# Designing a nanobody against a Rikenellaceae ComF family protein

This site on a ComF family protein from Rikenellaceae poses a problem of mixed chemistry. A loop with hydrophobic side chains and exposed backbone lies beside charged helical residues, and a binder has to accommodate both. The structures and outcomes described here all come from computer modelling, so they forecast binding and do not measure it.

Target sequence: MSILSDIIADVRSLVVPRSCPICGGPMPRGQTVVCTACEATAPLTMLWEERANAMHERFWGLLPVEEASALLWYVEGSPWRDAVHRFKYAGRWLSAYDLGRWYGALLRESGAYADVDVIIPVPLHWRRRLWRGYNQAEYLAEGMAREMGLEVDRHSLCRHRYNASQTSQSHADRWDNVEGIFRVRNGKALENKHILLVDDVFTTGATIMSLGETILRAVPSARLSVAVLATTRRSLRLEP

Starting nanobody: EVQLVESGGGLVQAGGSLRLSCVASGITIENSYMAWYRQPPGNERDWVATIWRDRTDYADSVKGRFTVSRDNAKNTLYLQMNSLEPEDTATYYCWDLFARIWGQGTLVTVSS

Predicted complex (target, then binder):
């Protein structure tokens, strides 16, 4: 009984919640991610409509990026901000996947991402992975991949991680200062690929730039695009 | 030894043109991510232009006036600067992402 109930709950966790994750209201038939009212008022950035947009400009001179976009503006005091916070910190698997499906459908419809070959979620810092047991960007990427008809590569890239092997590592000494150290484990799989890097929030872009540089140094034939769930106007230098 | 050496700078009247060169040695610049930056007197380095494969991008202040290109056979990056303005006065540097090196710079002075 409880095992079957747990299996049913796990299966339902793969679908859009029956209540709107933004406002908590009922979900009309035909809506899969948010209700009609929240969809109509969503603070969408629309950055995917133009290649040379404000987020793409953040990479100029720093990292060669083909396309760059974010789904949502992070609006202080908005229910959407609270939903993105719950996604980022509460780890609700359903919300991340469902937002990913919505985002992926929008990017597919735009046509600008049609030649992407693979989606790679930005690897979670090893310390945070131990704490959560999963990477939020992975679920976002899976939802996007489903709608865009792509595969998710979780294994060709890694972030420096603590291993329980015989190699000891002082927590105070080294890894606090190596945030953003990435490695390419399978460069051959990435050769000549147009990679869509997926993360949850864009602020300074430092993580994306570090990962992107690592990829291109190891695999010069690769091409990069960037998609994140949320950003702010200040992060894109549209506001002080 | 890996080096980038800029040349072609000098004094030019407003409205004039210059072509800067950045010759790479010790590395191959084909398919590299390369950029031009400039540092006006007393200011920080500002991005000017980039080239990545067949794509070029420009700062708003130089669009339509400057053109970045490269000659893979000569292992050289170029910046063609037209319709120069006094505000273009700066030391110009080239940058290679993969080698993580700057050139030594070449000074451009635009007189009114």
């Amino acid at each position: 009984m409880s095992i079957l109930s747990d299996i049913i709950a796990d299966v339902r966790s793969l679908v859009v919640p029956r209540s709107c994750p933004i406002c908590g209201g009922p979900m009309p038939r035909g809506q899969t991610v948010v209700c009609t009212a929240c969809e109509a008022t969503a603070p969408l950035t629309m950055l995917w409509e133009e290649r040379a947009n404000a987020m793409h400009e953040r990479f100029w001179g720093l990292l060669p990026v083909e396309e760059a976009s974010a789904l949502l503006w992070y609006v202080e005091g908005s229910p959407w901000r609270d939903a993105v916070h719950r996604f980022k910190y509460a780890g609700r698997w359903l919300s991340a996947y469902d937002l990913g499906r919505w985002y992926g459908a929008l990017l597919r419809e735009s046509g600008a991402y049609a030649d992407v070959d693979v989606i790679i979620p930005v690897p979670l810092h090893w310390r945070r992975r131990l704490w959560r047991g999963y990477n939020q960007a992975e679920y976002l990427a899976e939802g996007m991949a489903r709608e865009m008809g792509l595969e998710v590569d979780r294994h060709s890239l890694c972030r420096h991680r603590y291993n329980a092997s015989q190699t000891s590592q002082s927590h105070a000494d080294r890894w606090d200062n190596v945030e953003g150290i990435f490695r390419v484990r399978n460069g051959k799989a990435l050769e000549n690929k147009h990679i869509l890097l997926v993360d949850d929030v864009f602020t300074t872009g430092a993580t994306i730039m570090s990962l992107g540089e690592t990829i291109l140094r190891a695999v010069p034939s690769a091409r990069l695009s960037v998609a994140v769930l949320a950003t702010t106007r200040r992060s894109l230098r549209l506001e002080p | 030894e890996v080096q980038l050496v800029e040349s072609g700078g000098g004094l030019v009247q407003a409205g004039g043109s210059l072509r800067l060169s950045c010759v790479a040695s010790g590395i191959t610049i084909e398919n590299s991510y390369m950029a031009w930056y400039r540092q006006p007197p007393g200011n920080e380095r500002d991005w000017v232009a980039t080239i990545w494969r067949d794509r070029t991008d420009y700062a708003d202040s130089v669009k339509g006036r400057f053109t970045v290109s490269r000659d893979n056979a000569k292992n050289t990056l170029y910046l063609q600067m037209n319709s120069l303005e006094p505000e273009d006065t700066a030391t110009y540097y080239c940058w290679d992402l993969f080698a993580r090196i700057w050139g030594q710079g070449t000074l451009v002075t635009v007189s009114s």

Numbering is sequential along each chain, not by an antibody scheme. Each variant is built on, and compared with, the best design so far.

## The charged edges

The first variant is Arg100Gly, in the binder's CDR3. Arg100 forms a salt bridge with target Glu213 and lies against the like-charged target Arg217. The modelled interface is essentially unchanged, and the replacement is not kept. Glycine only grazes Arg217, so the lost attraction and the relieved repulsion may cancel.

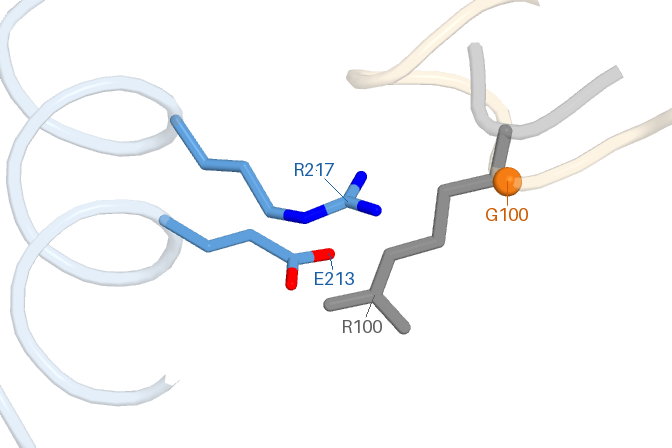
Arg100Gly beside target Glu213 and Arg217, with the old side chain in gray, the new one in orange and target residues in blue. Each close-up shows one of several predicted models, with close polar atoms joined by dashes; the text counts only contacts that most of the models share.

Arg55Tyr alters a CDR2 residue that pairs with target Glu66, hydrogen bonds to the backbone of target Val65 and rests against target Arg51. The modelled interface deteriorates sharply. No reliable pose emerges, perhaps because a rigid ring fits poorly where a flexible chain lay.

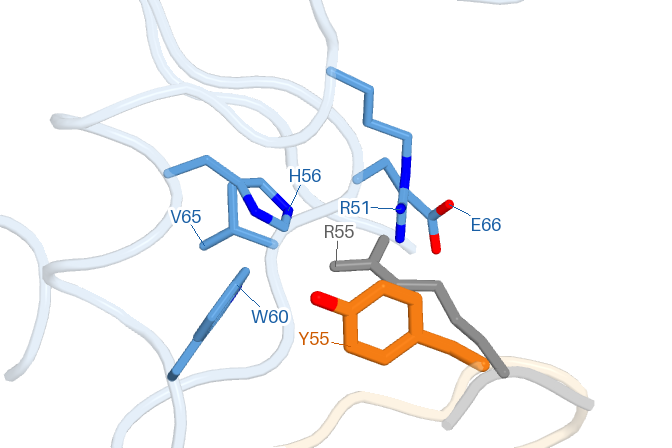
Arg55Tyr overlaid on the earlier pose, near target Arg51, Trp60, Val65 and Glu66.

Nearby, Asp57Leu replaces a binder residue with no stable target contact. The modelled interface deteriorates, and the binder's placement becomes uncertain. Lost contacts cannot explain this, though the position may prefer a polar side chain.

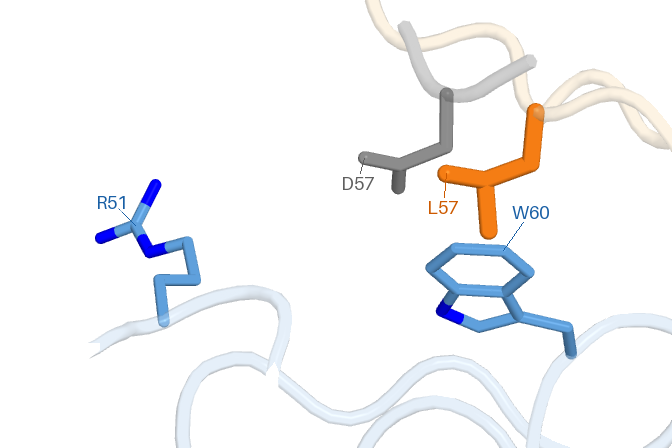
Asp57Leu with target Arg51 and Trp60.

Asn31Gly + Arg55Lys combines a replacement in CDR1, where Asn31 makes no lasting contact, with another at Arg55, the partner of target Glu66. The modelled interface improves, making this the best design so far. Neither new residue touches the target steadily, so the contacts leave the gain unexplained and neither can be credited alone. The Arg55 salt bridge appears dispensable.

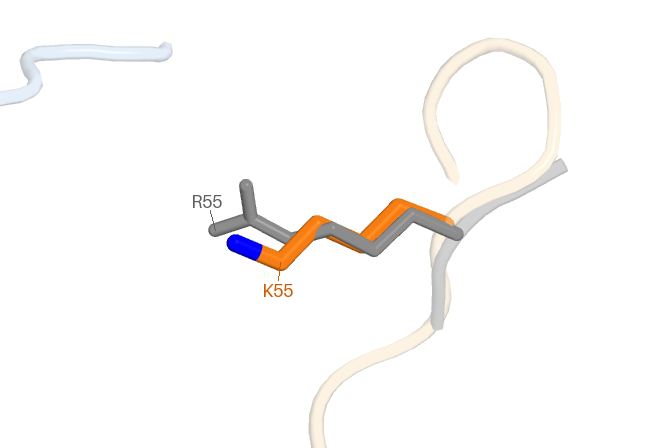
Arg55Lys, with the old binder overlaid on the new pose and no target residue close enough to draw.

## The target loop and adjoining helix

In Arg53His + Phe98Val, binder Arg53 starts out hydrogen bonded to the backbone of target Pro220. Binder Phe98 lies against target Leu216 and Arg217, and its backbone bonds to the latter. There is a large deterioration in the modelled interface, with no dependable pose. Histidine may lack the reach or valine the surface area, but the two effects cannot be separated.

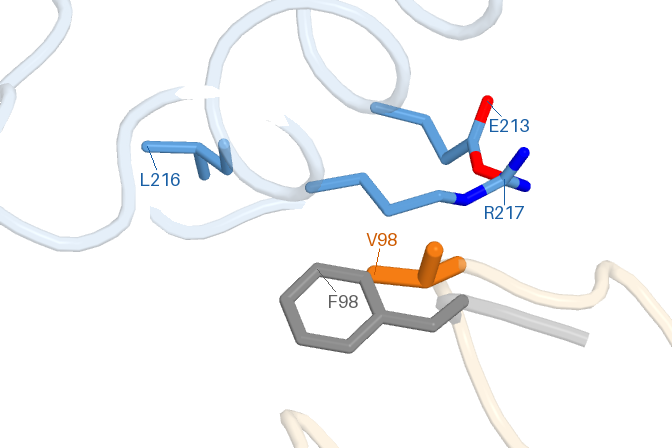
Phe98Val overlaid on the earlier pose, with target Glu213, Leu216 and Arg217.

Next comes Tyr33Glu + Leu97Arg. Binder Tyr33 covers the target loop from Gly61 to Pro64 and hydrogen bonds to the Gly61 backbone, while binder Leu97 contacts target Leu63 and Glu213. The modelled interface deteriorates badly. The model cannot place the binder with confidence, plausibly because charges are costly to bury against this largely nonpolar patch.

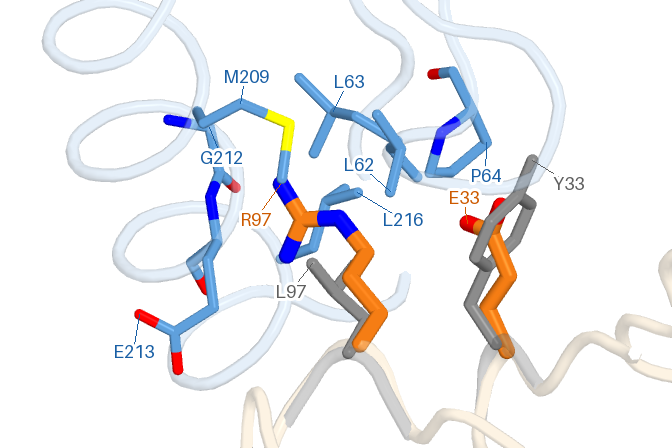
Tyr33Glu + Leu97Arg overlaid on the earlier pose, near target Leu62, Leu63, Pro64, Glu213 and Leu216.

Trp52Phe shrinks the CDR2 ring that rests on target Pro64. Here the modelled interface deteriorates steeply, and no settled pose is found. Proline packs well against aromatic faces, and the broader indole may give coverage that phenylalanine cannot.

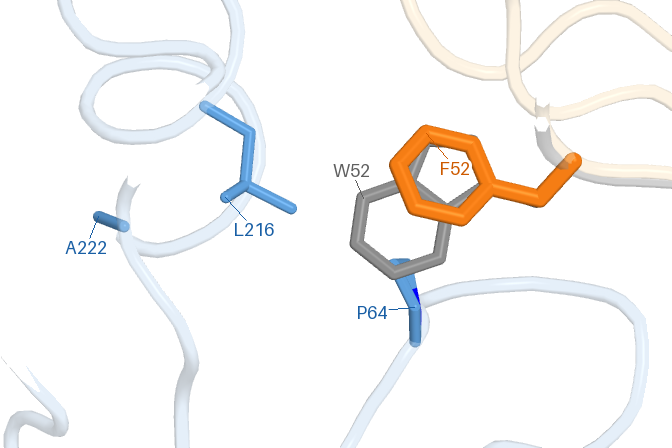
Trp52Phe overlaid on the earlier pose, with target Pro64, Leu216 and Ala222.

Leu97Phe enlarges the binder side chain that touches target Leu63 and Glu213. The modelled interface improves greatly, and this becomes the best design so far. Phe97 retains those neighbours and adds target Leu62, Pro64 and Leu216, probably filling the space between loop and helix better.

The pose also shifts. Binder Tyr33 and Thr50 gain hydrogen bonds to the backbone of target Phe59 and Gly61, respectively, and binder Trp52 gains one to target Glu66. Meanwhile, binder Tyr33 loses target Leu62, Arg53 loses target Pro220, and Phe98 leaves target Leu216.

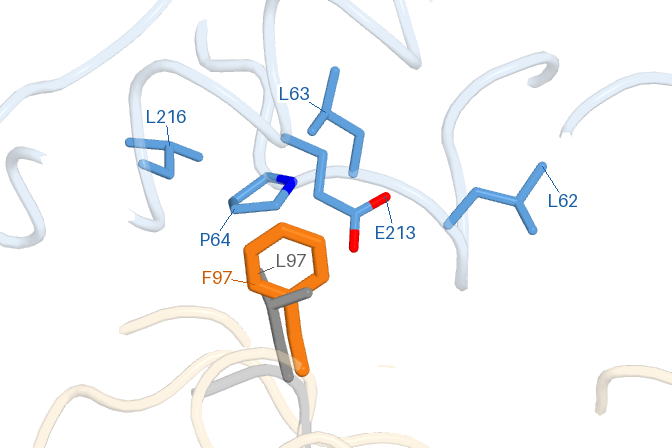
Leu97Phe, with the old binder overlaid on the new pose, among target Leu62, Leu63, Pro64, Glu213 and Leu216.

Tyr33Pro + Phe97Asp replaces both that phenylalanine, spanning loop and helix, and the tyrosine now bonded to the backbone of target Phe59, Gly61 and Leu63. A severe deterioration of the modelled interface follows, leaving no trustworthy pose. Proline offers little of the tyrosine's surface, and aspartate would put a negative charge among leucines and near target Glu213. Either could be responsible.

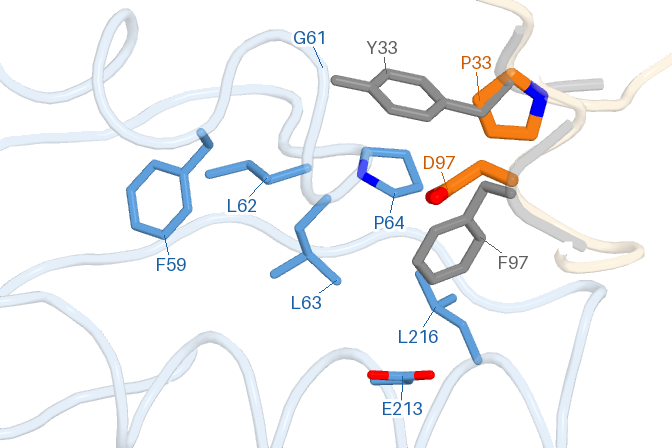
Tyr33Pro + Phe97Asp overlaid on the earlier pose, with target Phe59, Gly61 to Pro64, Glu213 and Leu216.

Tyr33Trp + Phe97Tyr keeps rings at the same two positions, both of which pack against target Leu63 and Pro64. The modelled interface deteriorates markedly. In a different pose, Trp33 takes over target Leu63, Pro64, Glu213 and Leu216, leaving Tyr97 with only Leu216. Aromatic character alone seems insufficient, and the extra bulk or the hydroxyl at 97 may upset the fit.

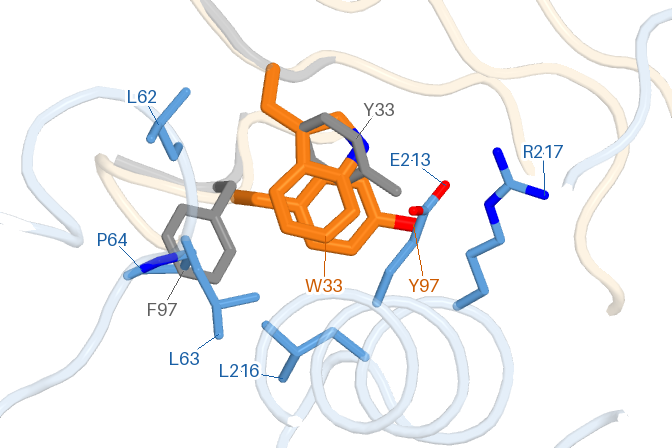
Tyr33Trp + Phe97Tyr, with the old binder overlaid on the new pose, near target Leu62 to Pro64, Glu213, Leu216 and Arg217.

## Around target Trp60 and Arg217

Asp57His + Arg100Gly removes charges on both flanks of the binder. At this stage Asp57 pairs with target Arg51 and both packs against and hydrogen bonds to target Trp60. Arg100 pairs with target Glu179 and Glu213 but remains against Arg217. The modelled interface improves, giving a new best design so far.

His57 rests on Trp60, and Gly100 just brushes Arg217. The backbones of binder Phe97 and Phe98 gain hydrogen bonds to Arg217, while binder Trp52 adds contact with target Val65 and loses its bond to Glu66. Removing Arg100 may let Arg217 approach CDR3. However, that replacement alone made little difference in the starting design, so the credit stays with the pair.

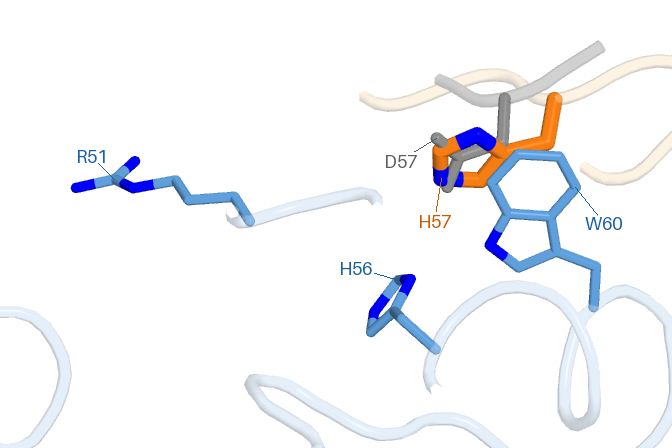
Asp57His beside target Arg51, His56 and Trp60.

Ala99Ser adds a hydroxyl to a binder residue that scarcely reaches target Arg217. The modelled interface holds about level, and alanine stays. Ser99 finds no steady partner, and binder Phe98 loses its backbone bond to Arg217 at little apparent cost.

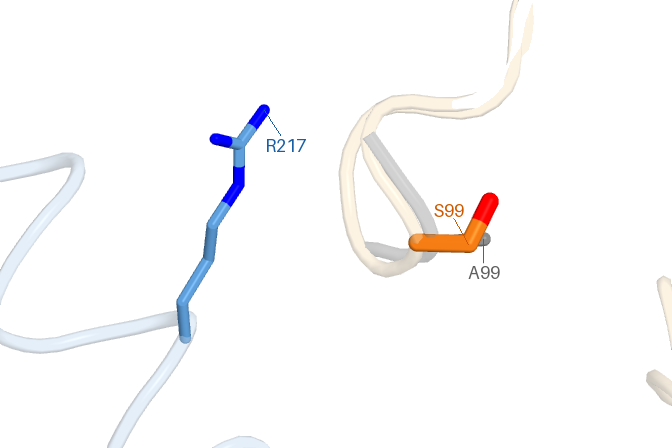
Ala99Ser near target Arg217.

His57Asn + Ala99Gly trims the binder residues lying on target Trp60 and at the fringe of target Arg217. With little change in the modelled interface, neither is carried forward. Asn57 still packs on Trp60 and Gly99 still skims Arg217, suggesting that position 57 does not need a ring.

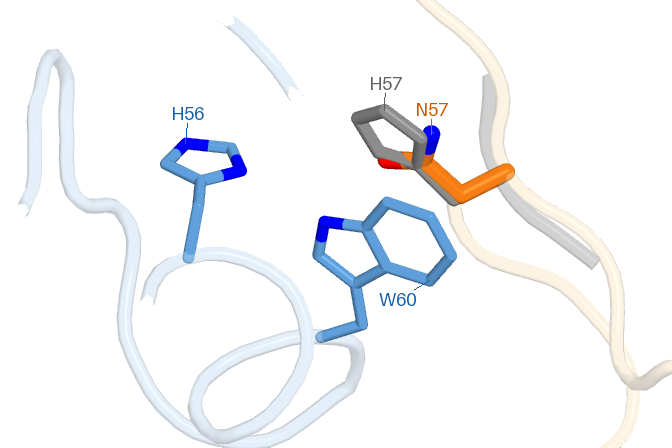
His57Asn with target His56 and Trp60.

Tyr33Phe + Ala99Gly removes the hydroxyl from the binder tyrosine bonded to the target loop's backbone, along with the methyl near target Arg217. The modelled interface remains much the same, so the variant is set aside. Phe33 loses the hydrogen bonds but packs along target Trp60 to Pro64, and binder Thr50 switches its backbone partner from target Gly61 to Trp60. The ring seems to matter more than its hydroxyl.

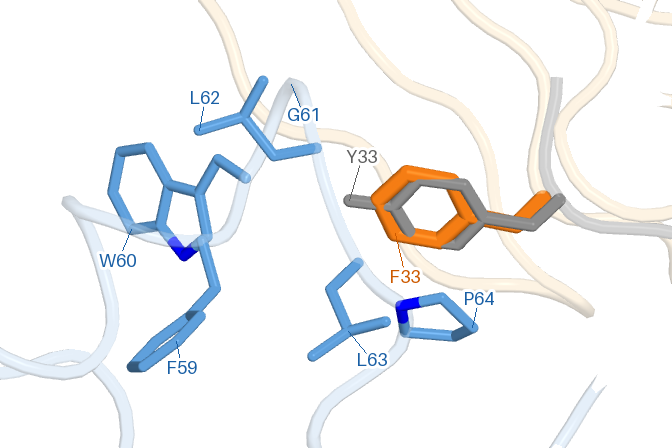
Tyr33Phe against the target loop from Phe59 to Pro64.

## What the site favors

The best design overall carries Asn31Gly + Arg55Lys + Asp57His + Leu97Phe + Arg100Gly. Its interface is confidently modelled, and its predicted binding is far better than that of the starting nanobody.

Final sequence: EVQLVESGGGLVQAGGSLRLSCVASGITIEGSYMAWYRQPPGNERDWVATIWRDKTHYADSVKGRFTVSRDNAKNTLYLQMNSLEPEDTATYYCWDFFAGIWGQGTLVTVSS

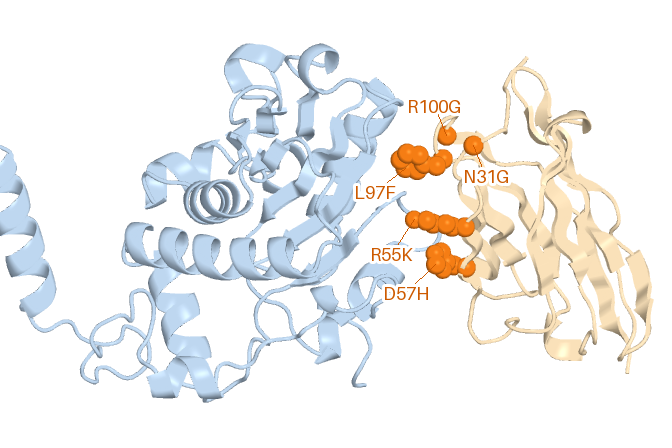
The final complex, with the target in pale blue, the binder in pale orange and the side chains that differ from the start as orange spheres.

The predictions favor aromatic packing around the target loop from Trp60 to Pro64. On the binder, that means phenylalanine at 97 to span loop and helix, tryptophan at 52 over target Pro64, and tyrosine or phenylalanine at 33. Binder Tyr37, Trp47, Thr50 and Trp95 surround target Gly61, though none is varied here. Binder Arg53, which ends up paired with target Glu66, and Phe98, against target Pro64 and Pro220, seem worth keeping, although they are only replaced together.

At the edges, the model accepts histidine or asparagine at binder position 57, lysine at 55 and small residues at 99 and 100, and salt bridges from these positions appear optional. It disfavors tyrosine at 55, leucine at 57, a smaller ring at 52, and the paired replacements that bring charge, proline or extra bulk to 33 and 97.